Student: The target is 30S ribosomal protein S15 from Pelobates: MYDYDPVRFGLSPREREGIIELLGLMDPIELNKLARTISGSKRVRRGTGKAPSALTGLDTAIDLILKRTRNAEQLLKRKKVSHEVIFQYLRGKNVRVPDTYKKPDLINNVLKLWGIQIEQ

The starting minibinder is: MTLEELEEQIRYNKRRAEIARALGDRAAFKFYKREFLYYRMLYFRQKSGETLRRVMRRYLGPNAQ

Predicted complex (target, then binder):
Amino acid sequence: MYDYDPVRFGLSPREREGIIELLGLMDPIELNKLARTISGSKRVRRGTGKAPSALTGLDTAIDLILKRTRNAEQLLKRKKVSHEVIFQYLRGKNVRVPDTYKKPDLINNVLKLWGIQIEQ
Amino acid sequence: MTLEELEEQIRYNKRRAEIARALGDRAAFKFYKREFLYYRMLYFRQKSGETLRRVMRRYLGPNAQ
Repeated sequence: MYDYDPVRFGLSPREREGIIELLGLMDPIELNKLARTISGSKRVRRGTGKAPSALTGLDTAIDLILKRTRNAEQLLKRKKVSHEVIFQYLRGKNVRVPDTYKKPDLINNVLKLWGIQIEQ
Repeated sequence: MTLEELEEQIRYNKRRAEIARALGDRAAFKFYKREFLYYRMLYFRQKSGETLRRVMRRYLGPNAQ
């Protein structure tokens, strides 16, 4: 049995899987910035003065985001989760949406894909 | 798609976007920029594949990708 705490996250398995996949489309530098923002840490740690690797701390960043995310919609609404990332996630899932859709419409489509009931 | 194929698509669409911008063709620029961003995102996903699978196993169980 895997040692995970499903009650701590408030997210369904489908939501967790989708969030991991969506975050995997982000530029790793921006993903790390998102994780730092979500952590709320007053002490911001950067690399030791070396140029940061695009892949350094990727699993740590995703872990922080998942531990601190209790609502999928609230994560998708964050500024660092761009309209384009969400659009391209849907494209990769073969969900066709108009190019004119704004971020709220894109989020609704992701939530629908993840089985979250939403109004039309 | 292989990483090599993704890199080729990134380069191609970036070049086409730059040409479209230089010609003032806004519609072509927007199209090629979106394709460039798409293939770059797929590249990140594929480069991060082992890490993403490790995180998936941690949160979703043994059958996660």

Tutor: All structures and binding outcomes here are computational predictions, and none has been measured.

Student: What happens with M41Y and P62E together?

Tutor: The binder's M41, in its second helix, rests against target residues L25, E84, V85 and Q88, while its loop residue P62 has no stable partner. The variant scores below the starting design. It has no reliable docked position, so the cause is uncertain, though a rigid aromatic ring may fit poorly where flexible methionine sits.

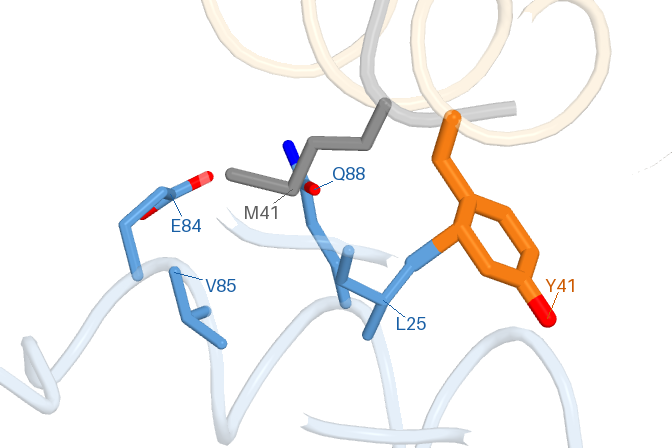
M41Y beside target L25, E84, V85 and Q88, with the old side chain gray, the new one orange and target residues blue. Throughout, dashed lines are the polar contacts of just the one model drawn; a bond that most other predictions lack is treated as absent in the text.

Student: What about E35D with R57K?

Tutor: Both are in the second helix, where E35 forms a salt bridge with target R91 and R57 makes no lasting contact. This pair comes out behind in the prediction, and its placement is uncertain. Both charges are preserved, but the shorter aspartate may struggle to reach R91. An effect of R57K cannot be excluded.

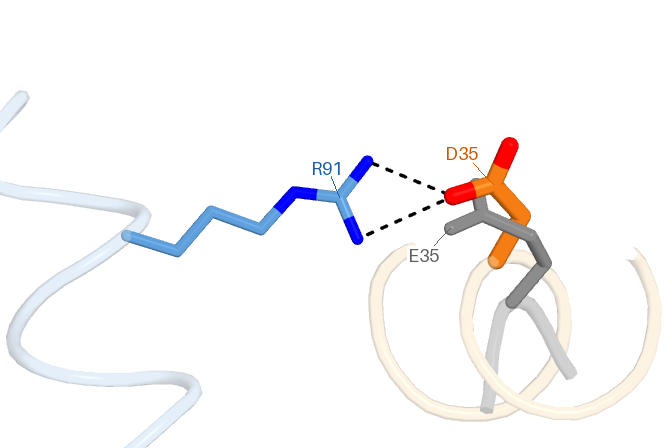
E35D shown with target R91.

Student: And E35K combined with M41R?

Tutor: These replace the partner of target R91 and the methionine lying against target L25 and V85. The combination is predicted to be strongly deleterious. No dependable pose emerges, but lysine could repel R91, and arginine would bring a long, charged side chain into a partly nonpolar patch.

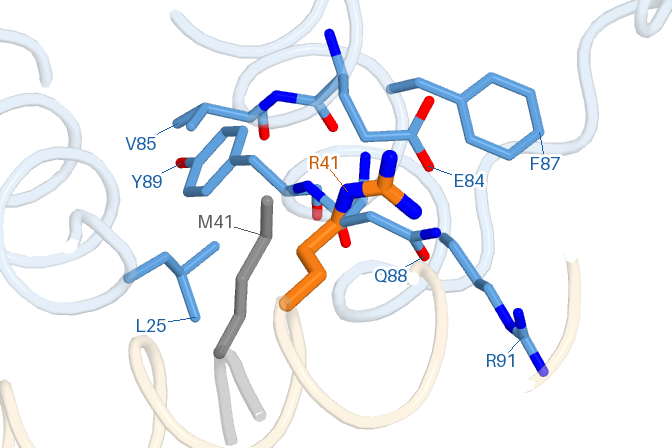
M41R laid onto the earlier design's pose, near target residues including L25, E84, V85 and Q88.

Student: How does R58K with G61Y fare?

Tutor: The binder's R58 pairs with target D63, and its G61 sits in a loop without a regular partner. The modelled interaction gets weaker, and the docking is unresolved. Lysine may replace arginine's broad charged group imperfectly, or the loop may need glycine's flexibility.

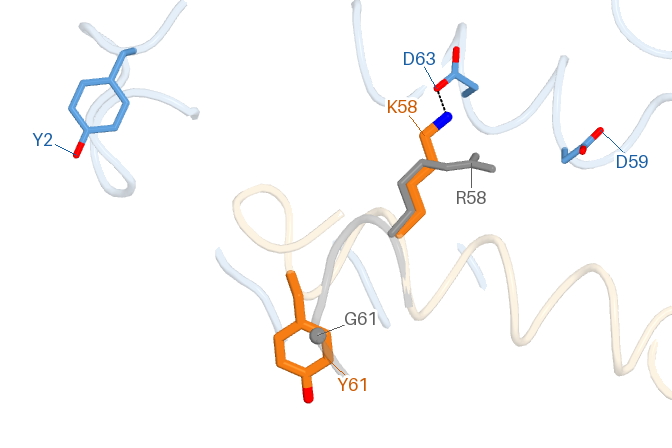
R58K and G61Y with target Y2, D59 and D63.

Student: What do M41W and L52I do?

Tutor: M41 occupies the patch between target L25 and Q88, and the binder's L52 lies against target G24. The variant scores far below the start, with no trustworthy bound arrangement. Tryptophan could be too bulky, while isoleucine branches close to the backbone and may fit differently from leucine.

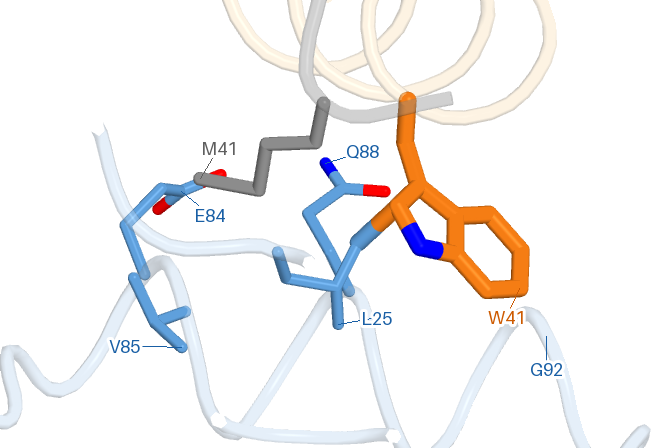
M41W among target L25, E84, V85, Q88 and G92.

Student: Suppose the mutations are E35W and F44R.

Tutor: E35 bridges to target R91, and the binder's F44 covers target M26, D27 and P28. Replacing both is predicted to be very harmful. The new contacts cannot be assigned reliably, but giving up a charge pair and an aromatic packing surface together is a plausible cause.

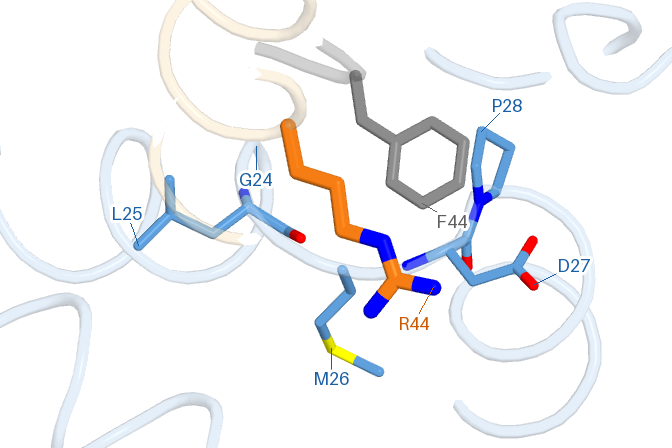
F44R overlaid on the earlier design's pose, with target G24 through P28.

Student: What about L37S alone?

Tutor: L37, in the binder's second helix, leans on target E84. The variant comes out ahead in the prediction and becomes the parent sequence, the basis for further mutations. Serine still touches E84, and the binder's R40 gains a salt bridge with target D27. A small polar residue may suit this acidic neighbor and let the helix settle differently.

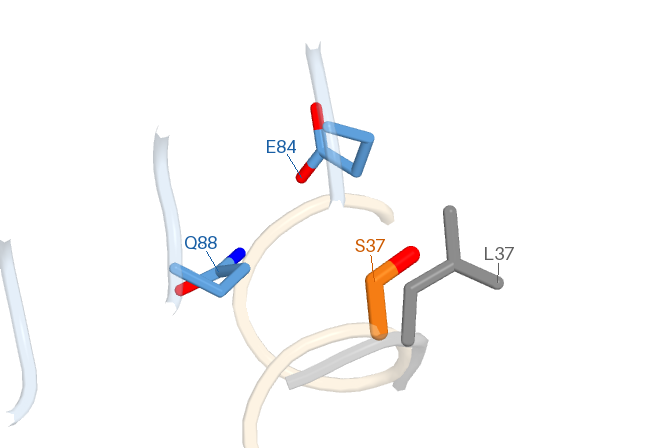
L37S beside target E84 and Q88.

Student: How does R45K compare with that parent sequence?

Tutor: The binder's R45 touches target L25 and shares a backbone-to-backbone hydrogen bond with target G24. The mutation is predicted to be neutral and is not kept. Lysine retains the L25 contact without the hydrogen bond, suggesting that another long, basic side chain serves about equally well.

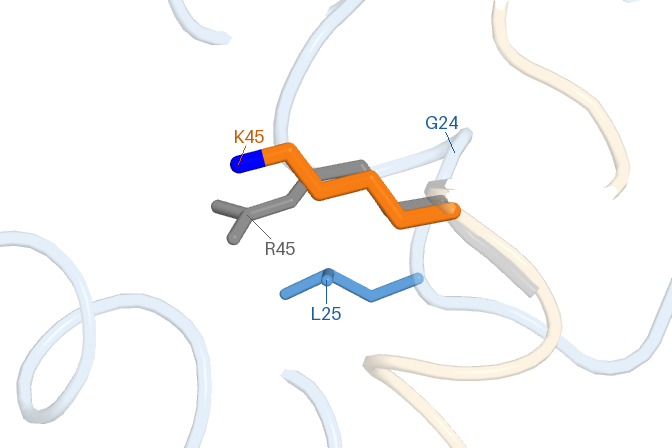
R45K with target G24 and L25.

Student: And M56E?

Tutor: M56, late in the binder's second helix, lies across target E17 and I20. The modelled interaction gets much weaker. Glutamate still reaches I20 but loses E17, probably because the two acids repel. A charged group is also a poor companion for nonpolar I20.

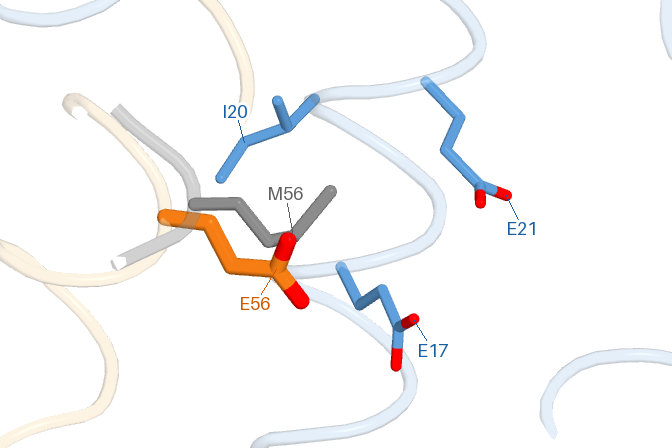
M56E near target E17, I20 and E21.

Student: What follows from R45M with A64H?

Tutor: R45 meets target G24 and L25, whereas the binder's loop residue A64 has no persistent contact. This variant falls far behind in the prediction and lacks a well-defined pose. Since lysine is tolerated at 45, positive charge there may matter, but the histidine could also contribute.

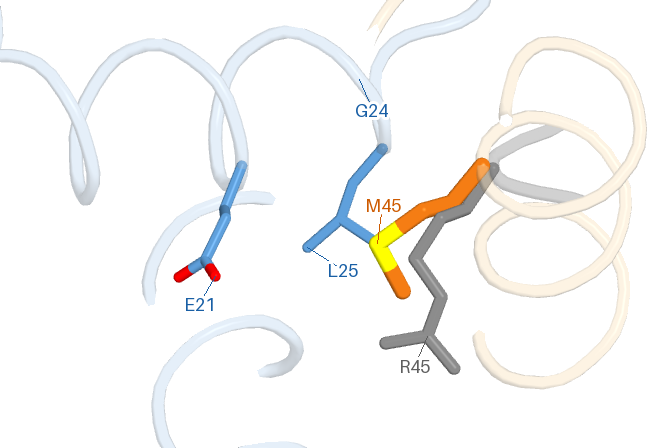
R45M near target E21, G24 and L25.

Student: What does R34I do?

Tutor: The binder's R34 forms salt bridges with target E84 and D99, rests on F87 and makes a backbone hydrogen bond to Q88. The mutation is predicted to be harmless, though without benefit, so the parent sequence stays. Isoleucine keeps the backbone bond and touches D99, as the binder's K30 now does too. Those salt bridges appear dispensable.

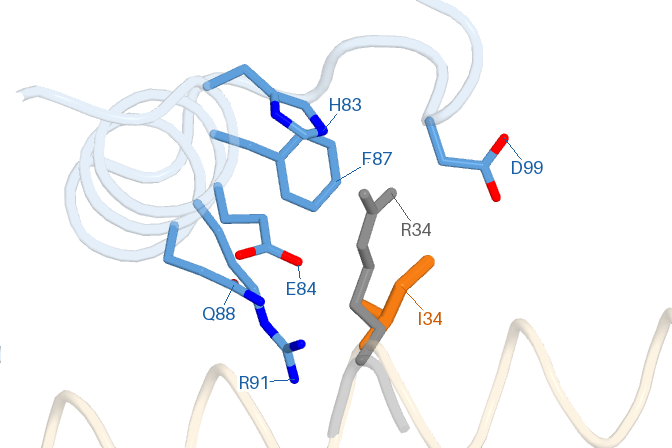
R34I with target residues including E84, F87, Q88 and D99.

Student: How about R40N plus Y59H?

Tutor: R40 pairs with target D27, while the binder's Y59 hydrogen-bonds to target D63 and nestles against D63 and L66. The variant scores far below the parent sequence. Histidine keeps those contacts and adds target R16 and I20, and the binder's M56 and R58 pick up target E21 and D59, respectively. However, N40 has no steady partner, the binder's S37 loses target E84, and its F44 loses target M26 and D27. Those losses may outweigh the gains, though neither mutation can be blamed alone.

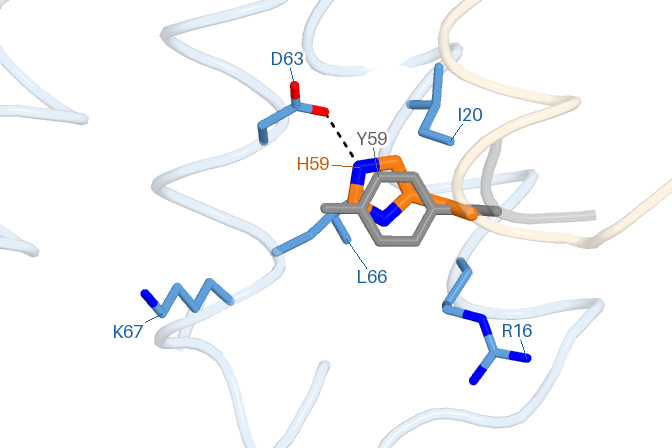
Y59H among target R16, I20, D63, L66 and K67.

Student: What happens with M41A?

Tutor: The methionine contacts target L25, E84, V85 and Q88. Trimming it is predicted to be beneficial, and M41A joins L37S in the parent sequence. Alanine touches only L25, but the binder's R34 adds packing against target E84 and its S37 reaches target Q88. Less bulk here probably lets neighboring residues sit more snugly.

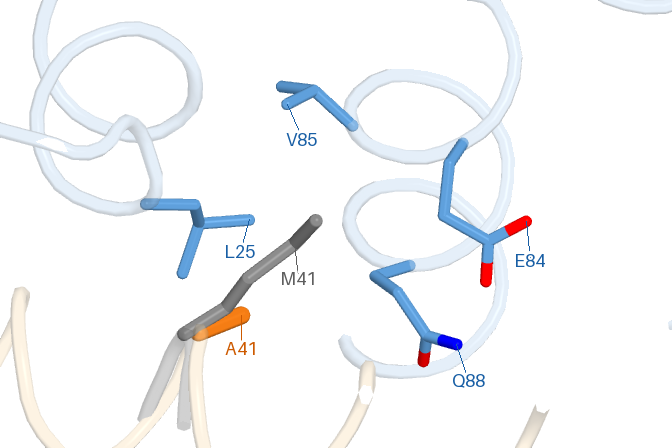
M41A beside target L25, E84, V85 and Q88.

Student: And S48G with V55L?

Tutor: The binder's S48 only grazes target L58, and its V55 sits among target I20, D59 and I62. The modelled interaction gets stronger, so both mutations are carried forward. Each position keeps its partners, while the binder's M56 gains target E21, its R58 bridges to target D59, and its Y59 makes a backbone hydrogen bond to target R16. Leucine may fill the space better and favors helices more than valine does, but its effect cannot be separated from that of S48G.

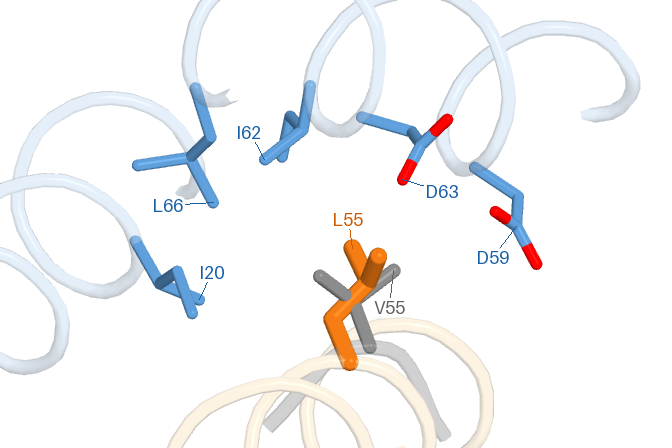
V55L with target I20, D59, I62, D63 and L66.

Student: What does A41Y do in this background?

Tutor: A41 touches just target L25. The mutation is predicted to be highly deleterious, leaving no credible docking. This time position 41 changes alone, which supports the inference that it has little room for a large side chain.

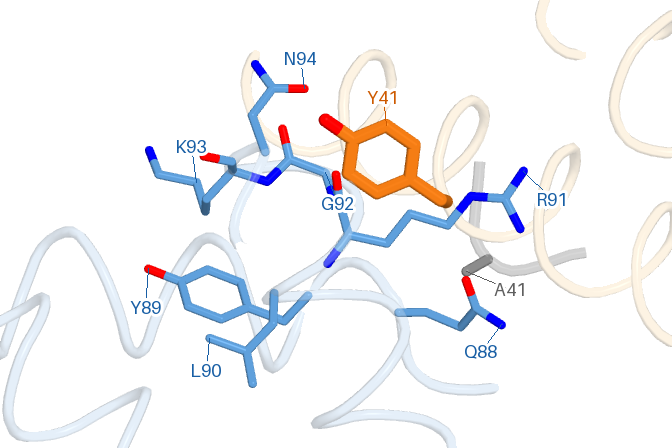
A41Y superimposed on the earlier design's pose, with target Q88 through N94.

Student: What about L52H?

Tutor: In the current parent sequence, L52 lies against target G24 and L58. The variant comes out far behind in the prediction. Histidine holds neither contact, the binder's R40 loses packing against target D27, and its Y59 loses the backbone bond to target R16. A polar ring seems ill suited to this nonpolar spot.

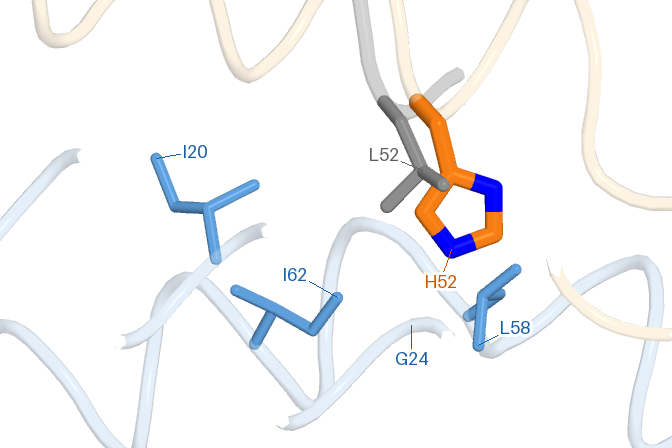
L52H near target I20, G24, L58 and I62.

Student: How do F29Y and R45K fare together?

Tutor: The binder's F29 has no regular target partner, and R45 meets target G24 and L25. The variant scores about level with the parent sequence and is not adopted. Y29 remains unengaged, while K45 keeps both the packing and, this time, the backbone bond. Lysine again looks like an adequate substitute.

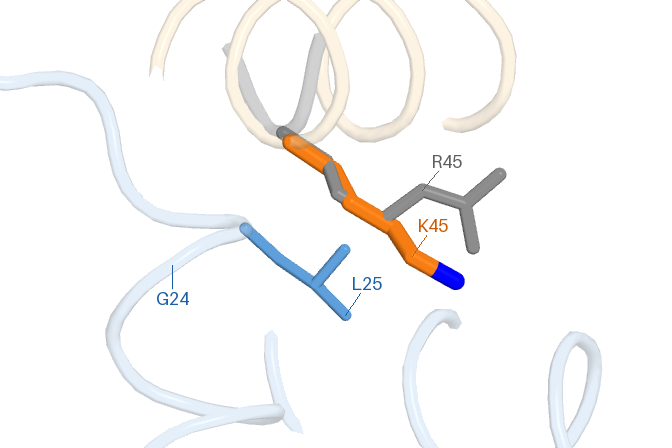
R45K alongside target G24 and L25.

Student: And R16Q with G49A?

Tutor: Neither the binder's R16, in its first helix, nor its G49, in the second, consistently touches the target. The pair is predicted to be helpful and enters the parent sequence. Neither new residue engages the target, and the binder's L52 loses target L58, so contacts do not explain the gain. Alanine might stabilize the helix, but that is conjecture.

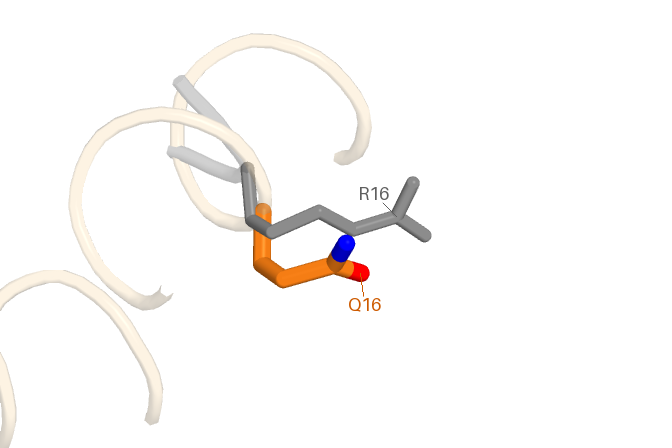
R16Q on the binder, with no target residue close enough to draw.

Student: What happens with S37G and A41L?

Tutor: S37 touches target E84 and Q88, and A41 touches target L25. The modelled interaction gets far weaker, and the binder cannot be placed with confidence. Leucine may crowd position 41, while glycine could loosen the helix and sacrifice serine's contacts. Neither is kept.

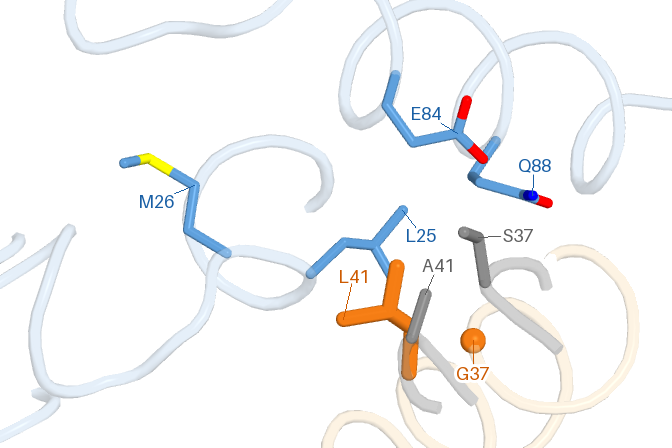
A41L and S37G with target L25, M26, E84 and Q88.

Student: Which design is best overall?

Tutor: The one carrying R16Q, L37S, M41A, S48G, G49A and V55L, which scores far above the start and has a confidently predicted interface: MTLEELEEQIRYNKRQAEIARALGDRAAFKFYKREFSYYRALYFRQKGAETLRRLMRRYLGPNAQ

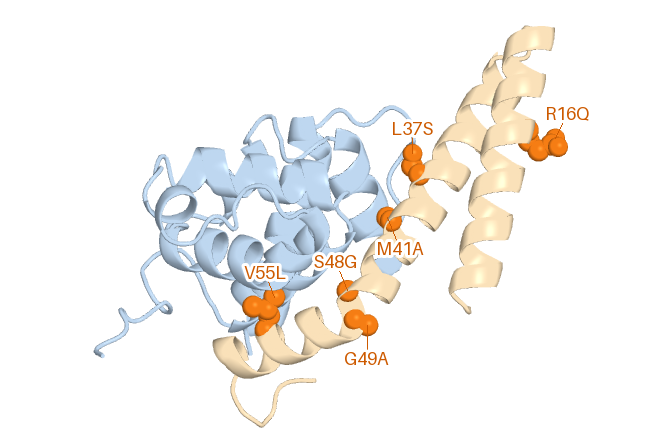
The whole final complex, with the target pale blue, the binder pale orange and side chains that differ from the start as orange spheres.

Student: So what does this target want from a binder?

Tutor: The predictions favor one long helix, here the binder's second, combining nonpolar packing with matched charges. Its F44 covers target L25 through P28, its L52 sits on target G24, and its L55, M56, Y59 and L60 cover the surface around target E17, I20, I62 and L66. The evidence for nonpolar side chains is clearest at binder positions 52 and 56, where histidine and glutamate, respectively, are each predicted to be very harmful alone.

Around that packing, the binder's R40, R54 and R58 meet the target acids D27, D59 and D63, while its E35 and Y38 meet target R91. Keeping E35, R40 and R58 looks prudent, though they change only in paired mutations. Binder position 45 accepts arginine or lysine, and position 34 can do without its salt bridges.

Facing target L25, E84 and Q88, the predictions favor small side chains, with serine at binder position 37 and alanine at 41. Above all, they argue against bulk at 41, a polar ring at 52 and an acid at 56.